Designing a minibinder for the 5'-nucleotidase SurE

How does a small protein grip a surface where greasy side chains, charged groups and exposed backbone lie side by side? It has to cover the nonpolar parts while finding partners for the polar groups it takes away from water. That is the problem for a 75-residue minibinder against the 5'-nucleotidase SurE from Acholeplasmatales. Every structure and effect described here comes from a computed prediction of the interface, not from measurement.

The target sequence is: MRILITNDDGIQSEGLKILVEKAKKYGDIFVVAPLYEQSANSHSICVRRGIKIAESNIFPGVKTYTVDSTPADCVRYTAYGLREDFDIVFSGINCGFNLGDDIFYSGTVAGASEGALVGKKGIAFSSHYQGYEGVIAYFDIVMEYIFSNKLLEKTNVLNVNFPRKVEGIKVAKQGYTHYDSHFVYENGEYFQRGKPRFDLEEKNVDGDVYAINHNYIAITPLNIDRTDLIAYKEIVASVAQKNKK

The starting binder is: SKDEEAKKYFEKYNIPKLFLEAYKKARKAKGKKKKVSLIEVMKKFIELRKENGLDDSVFPIKSFEAYYKYVKKKQ

The two are predicted to dock like this:
Amino acid sequence: MRILITNDDGIQSEGLKILVEKAKKYGDIFVVAPLYEQSANSHSICVRRGIKIAESNIFPGVKTYTVDSTPADCVRYTAYGLREDFDIVFSGINCGFNLGDDIFYSGTVAGASEGALVGKKGIAFSSHYQGYEGVIAYFDIVMEYIFSNKLLEKTNVLNVNFPRKVEGIKVAKQGYTHYDSHFVYENGEYFQRGKPRFDLEEKNVDGDVYAINHNYIAITPLNIDRTDLIAYKEIVASVAQKNKK
Amino acid sequence: SKDEEAKKYFEKYNIPKLFLEAYKKARKAKGKKKKVSLIEVMKKFIELRKENGLDDSVFPIKSFEAYYKYVKKKQ
Repeated sequence: MRILITNDDGIQSEGLKILVEKAKKYGDIFVVAPLYEQSANSHSICVRRGIKIAESNIFPGVKTYTVDSTPADCVRYTAYGLREDFDIVFSGINCGFNLGDDIFYSGTVAGASEGALVGKKGIAFSSHYQGYEGVIAYFDIVMEYIFSNKLLEKTNVLNVNFPRKVEGIKVAKQGYTHYDSHFVYENGEYFQRGKPRFDLEEKNVDGDVYAINHNYIAITPLNIDRTDLIAYKEIVASVAQKNKK
Repeated sequence: SKDEEAKKYFEKYNIPKLFLEAYKKARKAKGKKKKVSLIEVMKKFIELRKENGLDDSVFPIKSFEAYYKYVKKKQ
């Protein structure tokens, strides 16, 4: 298995180093990662300016490139620029969770999702912001769970979040973070503020936030097709019904 | 002690037969003289769950580790 490794936190991050070390046993690895941190850039790609690519020796024995753009562009440059073949993207390990509606803003998830967009697979790995203890201890158990249950035959993208303390693994849906979002004006600028209310997810027992609240590693299958298939069928039927004689 | 903690986890989660079968299968596949890893037992356990039609969105790592340590000591 050939594994493309990327991340959101940039080439110097501790999480990337951990992922490189852990991934070696699962296949032939190489790294294409952002030069700098790319937090909260969503699934963005750079189309209006050139991007800079450089070789790096930061990981001895592992072919490594830096990109002055997003994790999505790292995957795109690999596929369409380098034209290096790979089977799967490992994106992470992010310093901080990517749960619920935060998935929409996550470059870590975008890197994994771009793997699916170029016709391959992707896994996003995120950890609690205060430490990597859970991922260091249980990465191999998670990988065995994924392979033995053949999860990547059922979906093209997995989002994996590791709490610091681990009771187990839970397969979960995308939940909600319940941020109390607002803006604060300071010295001519508006700053976003808000804290998540993960406690409000206690009734959403199948959600990824619930799993984290209960010290489970959350594994969530994700789609790259954003069509609401239920609403699509209902809307088409409603339009056809109006045209009946 | 750890033995008593392992026995409590064993009883609390009530998965002794399937785990013991997985452990025995993993040992047979590896050869009796070699110790089996937790991962090797886990692989057989997941296979047995599927063969028996047991749906499980949860894998109890902490309890599985305790059972493994308990059974390993008895070998």

The binder's third helix lies against a target helix, while a short strand and its neighbors hydrogen-bond to the target backbone at Glu167, Ile169 and Val171. Throughout, residues numbered above 100 are the target's and the rest are the binder's. Each mutant is made from the best design so far, the incumbent, and is carried forward only if it does better.

What happens if we change isoleucine 46 to proline, phenylalanine 59 to leucine, lysine 62 to isoleucine and glutamate 65 to leucine? Ile46 and Phe59 rest on Tyr145, Lys62 forms a salt bridge with Glu167, and Glu65 hydrogen-bonds to Tyr138. The mutant underperforms badly in silico and cannot be placed reliably on the target. Proline probably disrupts the third helix, and the nonpolar replacements at 62 and 65 cannot supply the polar pairings.

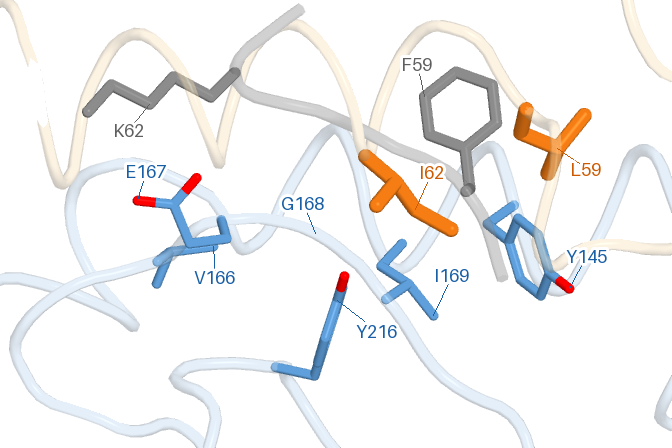
Phenylalanine 59 to leucine and lysine 62 to isoleucine are overlaid on the earlier pose, old side chains gray and new orange, with target residues including Tyr145 and Glu167 in blue. Each close-up shows one of several predicted models, with close polar atoms joined by dashes; the text goes by what most predictions agree on, which may be fewer bonds.

What about methionine 42 to phenylalanine, leucine 54 to glutamate, aspartate 56 to serine and glutamate 65 to leucine? Met42 sits against Ile141, Glu144 and Tyr145, and Glu65 against Tyr138; in the loop, Asp56 grazes Tyr145 and Leu54 has no lasting partner. This combination is computed to be strongly unfavorable, with no trustworthy complex. Losing Glu65 is common to both mutants, making it a suspect.

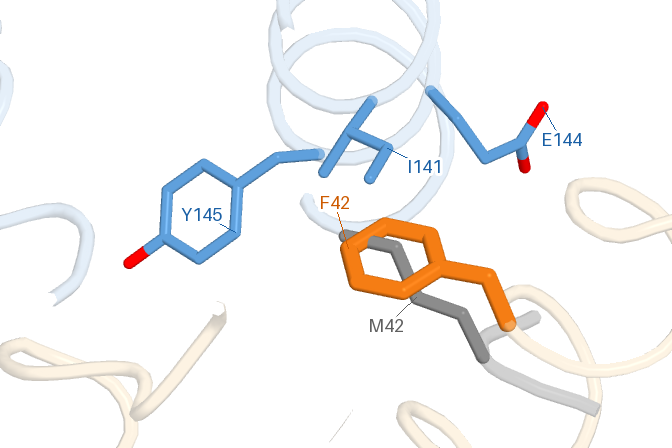
Methionine 42 to phenylalanine is shown beside Ile141, Glu144 and Tyr145.

How does methionine 42 to phenylalanine fare with aspartate 56 to asparagine, isoleucine 61 to leucine and serine 63 to leucine? In the fourth helix, Ile61 nestles among Tyr138, Ile141, Gly168 and Ile169, while Ser63 makes no steady contact. This mutant outperforms the start in silico and becomes the incumbent. Phe42 and Leu61 keep their predecessors' partners, the Asn56 backbone hydrogen-bonds to Tyr145, and Ser57 settles against Val171, although Lys50 loses its bond to Ser148 and Phe59 leaves Tyr145. The ring at 42 may cover the target helix better, but no replacement can be credited alone.

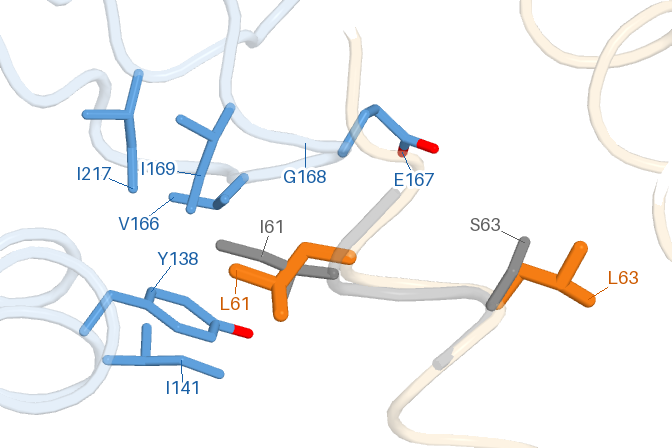
Isoleucine 61 to leucine and serine 63 to leucine appear with Tyr138, Ile141 and Ile169.

What follows from lysine 2 to valine, isoleucine 39 to asparagine, lysine 43 to histidine and leucine 61 to tyrosine? Lys2 has no regular partner, Ile39 touches Asp140, Ile141 and Glu144, Lys43 lies on Glu144, and Leu61 occupies the niche by Ile169. The computed effect is very unfavorable, and the docking is uncertain. Asparagine may sacrifice nonpolar contact, and tyrosine may fit the niche poorly.

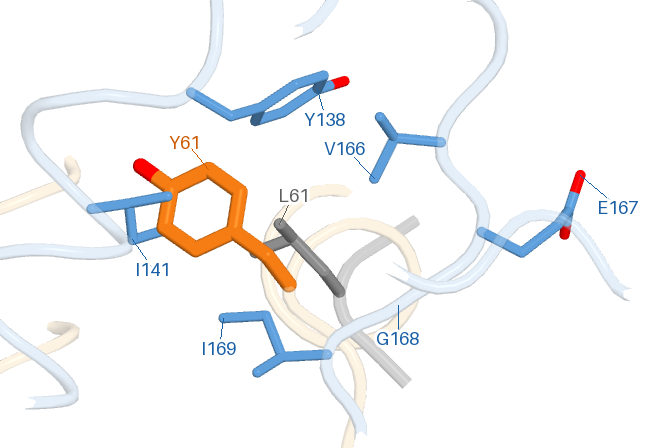
Leucine 61 to tyrosine is overlaid on the earlier pose near Tyr138 and Ile169.

What if we return phenylalanine 42 to methionine, along with aspartate 3 to glutamate, proline 16 to alanine and lysine 72 to glutamine? Only Phe42 steadily touches the target, at Ile141, Glu144 and Tyr145. In silico, the mutant underperforms. Met42 misses Glu144 and the Lys62 salt bridge disappears, though Lys50 and Phe59 recover their lost contacts. This suggests that the broader ring suits position 42, without excluding effects from the other replacements.

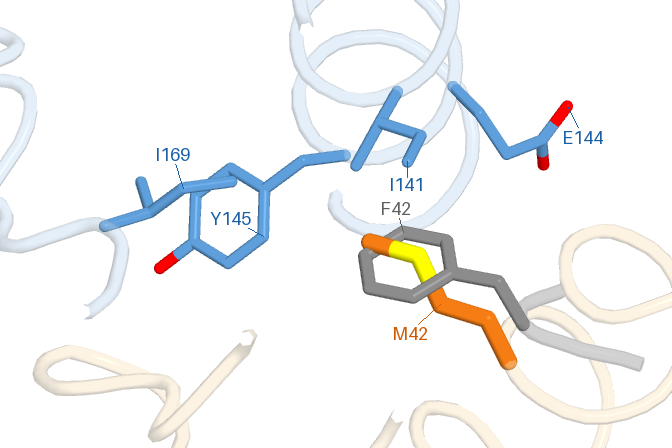
Phenylalanine 42 to methionine is drawn with Ile141, Glu144 and Tyr145.

How about aspartate 3 to isoleucine, asparagine 56 to arginine, serine 57 to histidine and leucine 61 to phenylalanine? Asp3 is off the interface, Asn56 and Ser57 bond through their backbones to Tyr145 and Val171, and Leu61 fills its niche. The mutant is computed to be highly unfavorable and finds no dependable position. Larger side chains plausibly crowd the loop, the niche or both.

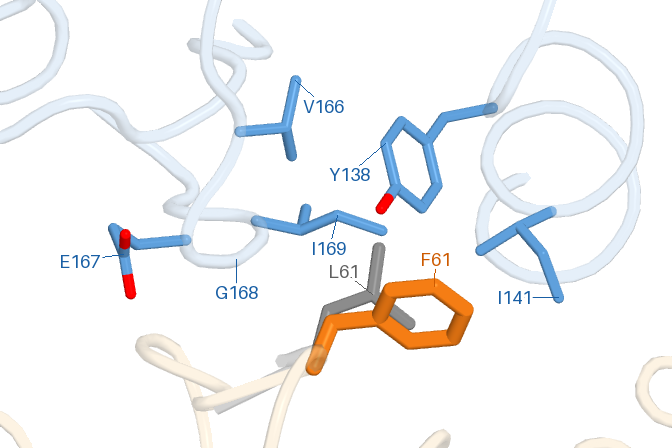
Leucine 61 to phenylalanine appears among Tyr138, Ile141 and Ile169.

What would you expect from isoleucine 46 to valine, serine 57 to valine, valine 58 to aspartate and phenylalanine 59 to valine? Ile46 touches Tyr145, Val58 lies across Lys170 and Tyr216, and Ser57 and Phe59 pair with the target backbone. This mutant underperforms by a wide margin in silico. The backbone bonds survive and Val59 reaches Tyr145, but Val46 shifts to Ser148 and Asp58 only brushes its neighbors. Backbone pairing apparently needs support from side-chain packing.

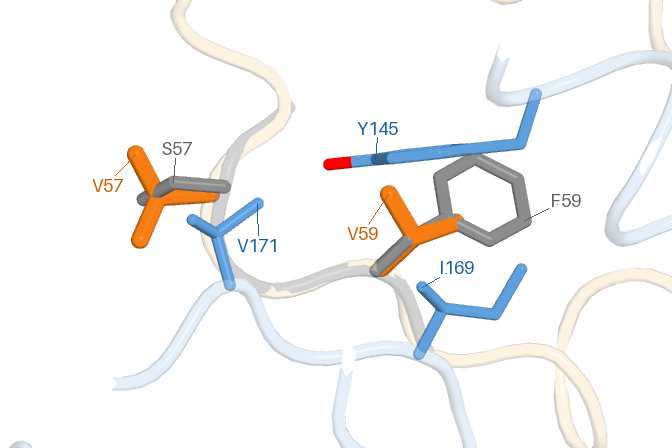
Phenylalanine 59 to valine and serine 57 to valine are shown with Tyr145, Ile169 and Val171.

Where do asparagine 56 to lysine, serine 57 to leucine, lysine 62 to leucine and glutamate 65 to lysine take us? The loop residues meet Tyr145 and Val171, Glu65 bonds to Tyr138, and Lys62 pairs with Glu167 while sitting near the like charge of Lys165. The result is computed to be sharply unfavorable, with no credible arrangement. Any relief of repulsion from Lys165 seems outweighed, perhaps by the missing salt bridge.

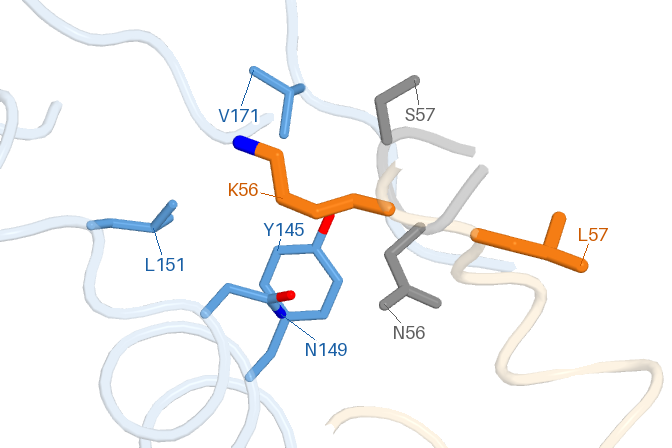
Serine 57 to leucine and asparagine 56 to lysine are overlaid on the earlier pose near Tyr145, Asn149 and Val171.

What comes of asparagine 14 to glycine, isoleucine 15 to leucine, proline 16 to alanine and serine 37 to threonine? These lie around the starts of the second and third helices, without steady target contact. The mutant is computed to be favorable and takes over as incumbent. The new residues also stay off the target, while Ile39 stops touching Ile141, and Leu61 and Glu65 lose their packing against Tyr138. The contacts do not explain the gain; an effect on the binder's own fold is possible.

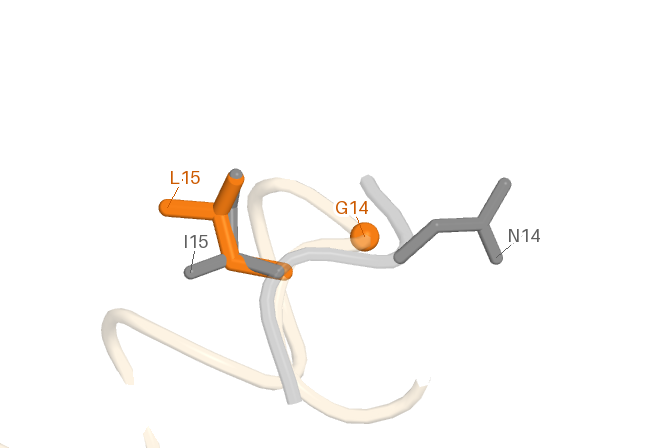
Asparagine 14 to glycine and isoleucine 15 to leucine are shown, with no target residue near enough to draw.

How does the site respond to isoleucine 39 to tyrosine, lysine 43 to leucine, valine 58 to leucine and lysine 62 to tyrosine? Ile39 and Lys43 both lean on Glu144, Val58 covers Lys170 and Tyr216, and Lys62 pairs with Glu167. In silico the mutant underperforms severely, leaving its placement unresolved. Removing lysines next to glutamates probably weakens the match of charges.

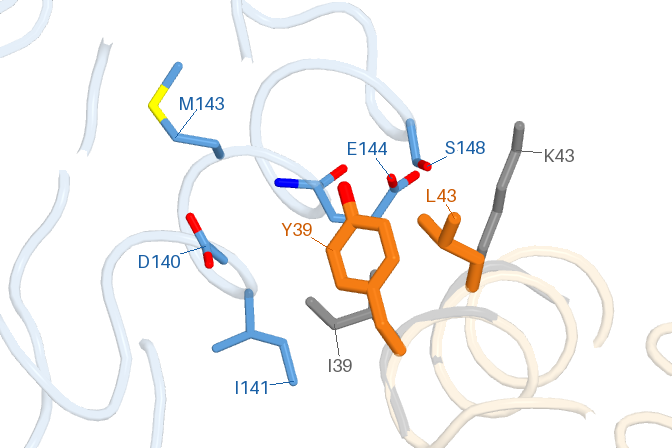
Isoleucine 39 to tyrosine and lysine 43 to leucine are overlaid on the earlier pose beside Asp140, Ile141 and Glu144.

And isoleucine 46 to phenylalanine, valine 58 to aspartate, leucine 61 to valine and glutamate 65 to leucine? Ile46 meets Tyr145, Val58 meets Lys170 and Tyr216, Leu61 reaches Ile141, and Glu65 bonds to Tyr138. The set is computed to be strongly unfavorable. Yet Phe46 adds Asn149, Leu65 rests on Tyr138, and Asp58 gains a salt bridge to Lys170 and a hydrogen bond to Tyr216. Those bonds may not repay the cost of stripping water from aspartate, and the shorter Val61 trades Ile141 for Tyr138.

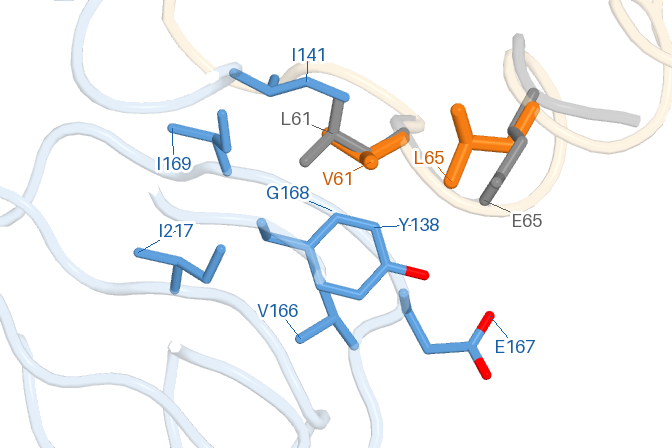
Leucine 61 to valine and glutamate 65 to leucine appear with Tyr138, Ile141 and Ile169.

What do lysine 43 to arginine, isoleucine 46 to alanine, phenylalanine 59 to leucine and leucine 61 to glutamine do? The old residues engage Glu144, Tyr145, the Ile169 backbone and the niche, respectively. The mutant greatly underperforms in silico, and no reliable complex emerges. Alanine likely leaves Tyr145 less covered, while glutamine brings a polar amide into greasy surroundings.

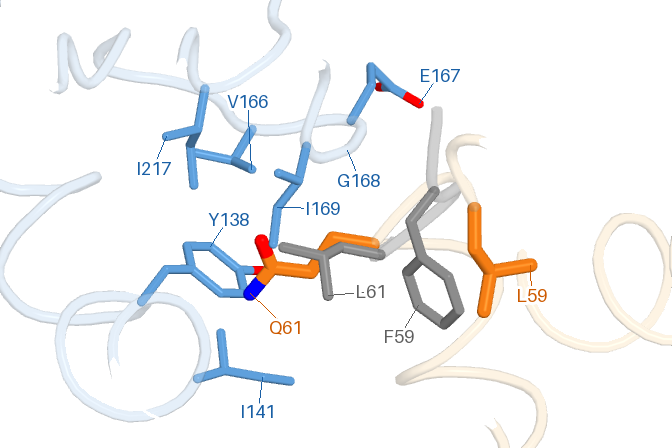
Leucine 61 to glutamine and phenylalanine 59 to leucine are overlaid on the earlier pose near Ile141 and Ile169.

What of phenylalanine 42 to isoleucine, serine 57 to methionine, phenylalanine 59 to histidine and proline 60 to serine? Phe42 covers the target helix, Ser57 and Phe59 bond to the target strand, and Pro60 skims Glu167 and Gly168. The computed outcome is very unfavorable, with the binder's position in doubt. Isoleucine offers less surface than the ring, and removing proline may loosen the binder's strand.

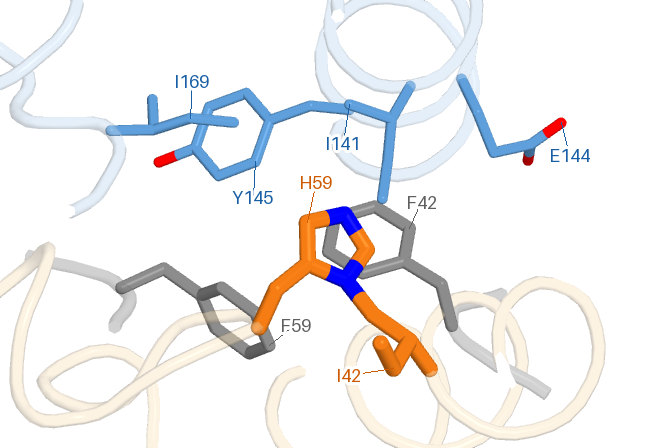
Phenylalanine 59 to histidine and phenylalanine 42 to isoleucine are overlaid on the earlier pose with Ile141, Tyr145 and Ile169.

How would you judge isoleucine 39 to asparagine, lysine 43 to leucine, leucine 61 to threonine and lysine 62 to arginine? Ile39 and Lys43 share Glu144, Leu61 lies between Ile141 and Ile169, and Lys62 pairs with Glu167. This mutant underperforms heavily in silico and has no convincing placement. Arginine preserves the charge at 62, so suspicion falls more on the other replacements, including the small, polar threonine.

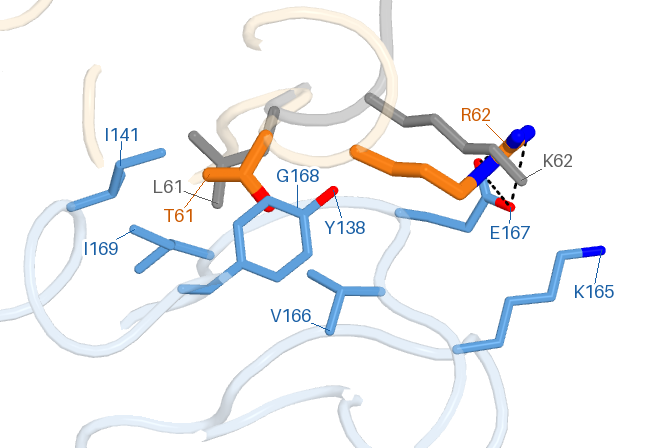
Leucine 61 to threonine and lysine 62 to arginine are drawn with Ile141, Lys165 and Glu167.

What happens with aspartate 3 to glutamate, lysine 44 to phenylalanine, arginine 49 to leucine and leucine 54 to glutamate? Spread over the first helix, third helix and following loop, none has a steady target partner. The mutant outperforms the incumbent in silico and replaces it. The new side chains remain off the interface, but Lys50 regains the Ser148 backbone, Asn56 adds a hydrogen bond to Tyr145, and Leu61 touches Tyr138 again. The benefit is presumably indirect, through how the binder presents these residues.

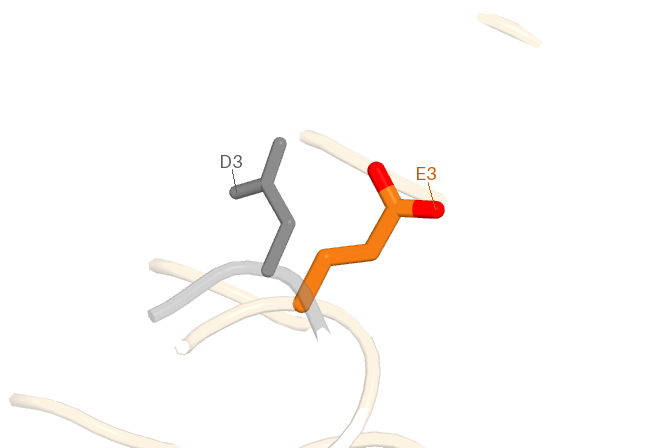
Aspartate 3 to glutamate is shown, with no target residue within drawing range.

What if we change lysine 43 to isoleucine, isoleucine 46 to methionine, lysine 50 to leucine and leucine 61 to tyrosine? Lys43 touches Glu144, Ile46 touches Tyr145 and Ser148, Lys50 bonds to Ser148, and Leu61 sits in its niche. These replacements are computed to be highly unfavorable. Packing along the helix persists and Lys2 gains a salt bridge to Glu167, but hydrogen bonds from positions 50, 56 and 65 are lost, and Tyr61 misses Gly168 and Ile169. Again, the niche seems ill suited to a ring.

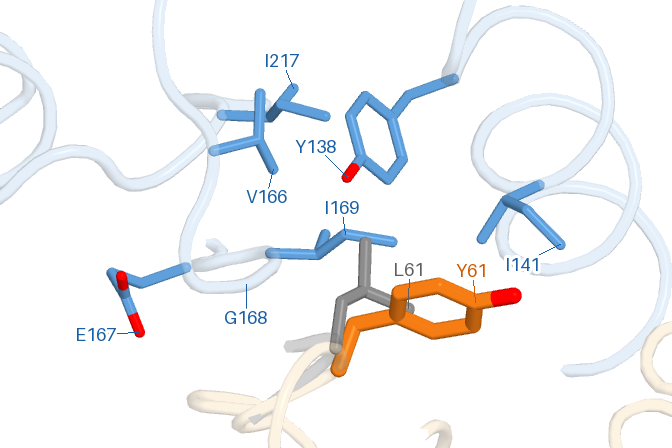
Leucine 61 to tyrosine appears beside Tyr138, Ile141, Gly168 and Ile169.

The best design overall far outperforms the start in silico, and its interface is predicted with confidence. It carries Phe42, Asn56, Leu61 and Leu63, then Gly14, Leu15, Ala16 and Thr37, then Glu3, Phe44, Leu49 and Glu54.

Its sequence is: SKEEEAKKYFEKYGLAKLFLEAYKKARKAKGKKKKVTLIEVFKFFIELLKENGEDNSVFPLKLFEAYYKYVKKKQ

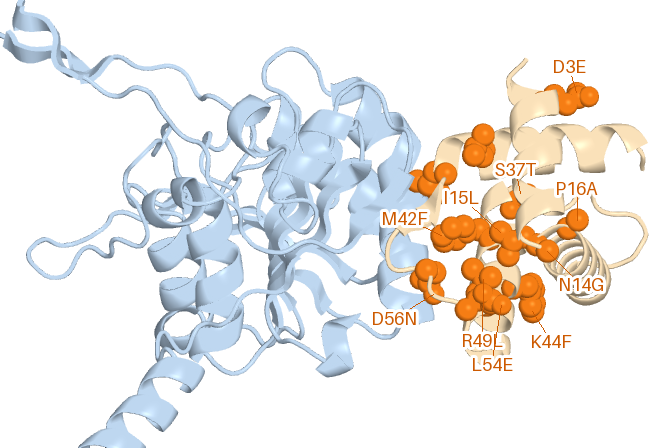
The whole final complex shows the target in pale blue and the binder in pale orange, with side chains that differ from the start as orange spheres.

What, then, does this target want? Because replacements come in groups, each preference is an inference. The predictions favor nonpolar cover for the target helix from Ile39, an aromatic Phe42 and Ile46, with compact Val58 over Lys170 and Tyr216 and leucine in the niche at 61. They favor backbone pairing through positions 57, 59, 61 and 62, surrounded by polar partners: Lys43 by Glu144, Lys50 to Ser148, Asn56 to Tyr145 and Asn149, Lys62 to Glu167, and Glu65 to Tyr138. They disfavor mutants with aromatic, polar or shorter residues at 61, aspartate at 58, proline within the third helix, or greasy replacements for those polar partners. Once that face is in place, they favor preserving it and adjusting the scaffold behind it.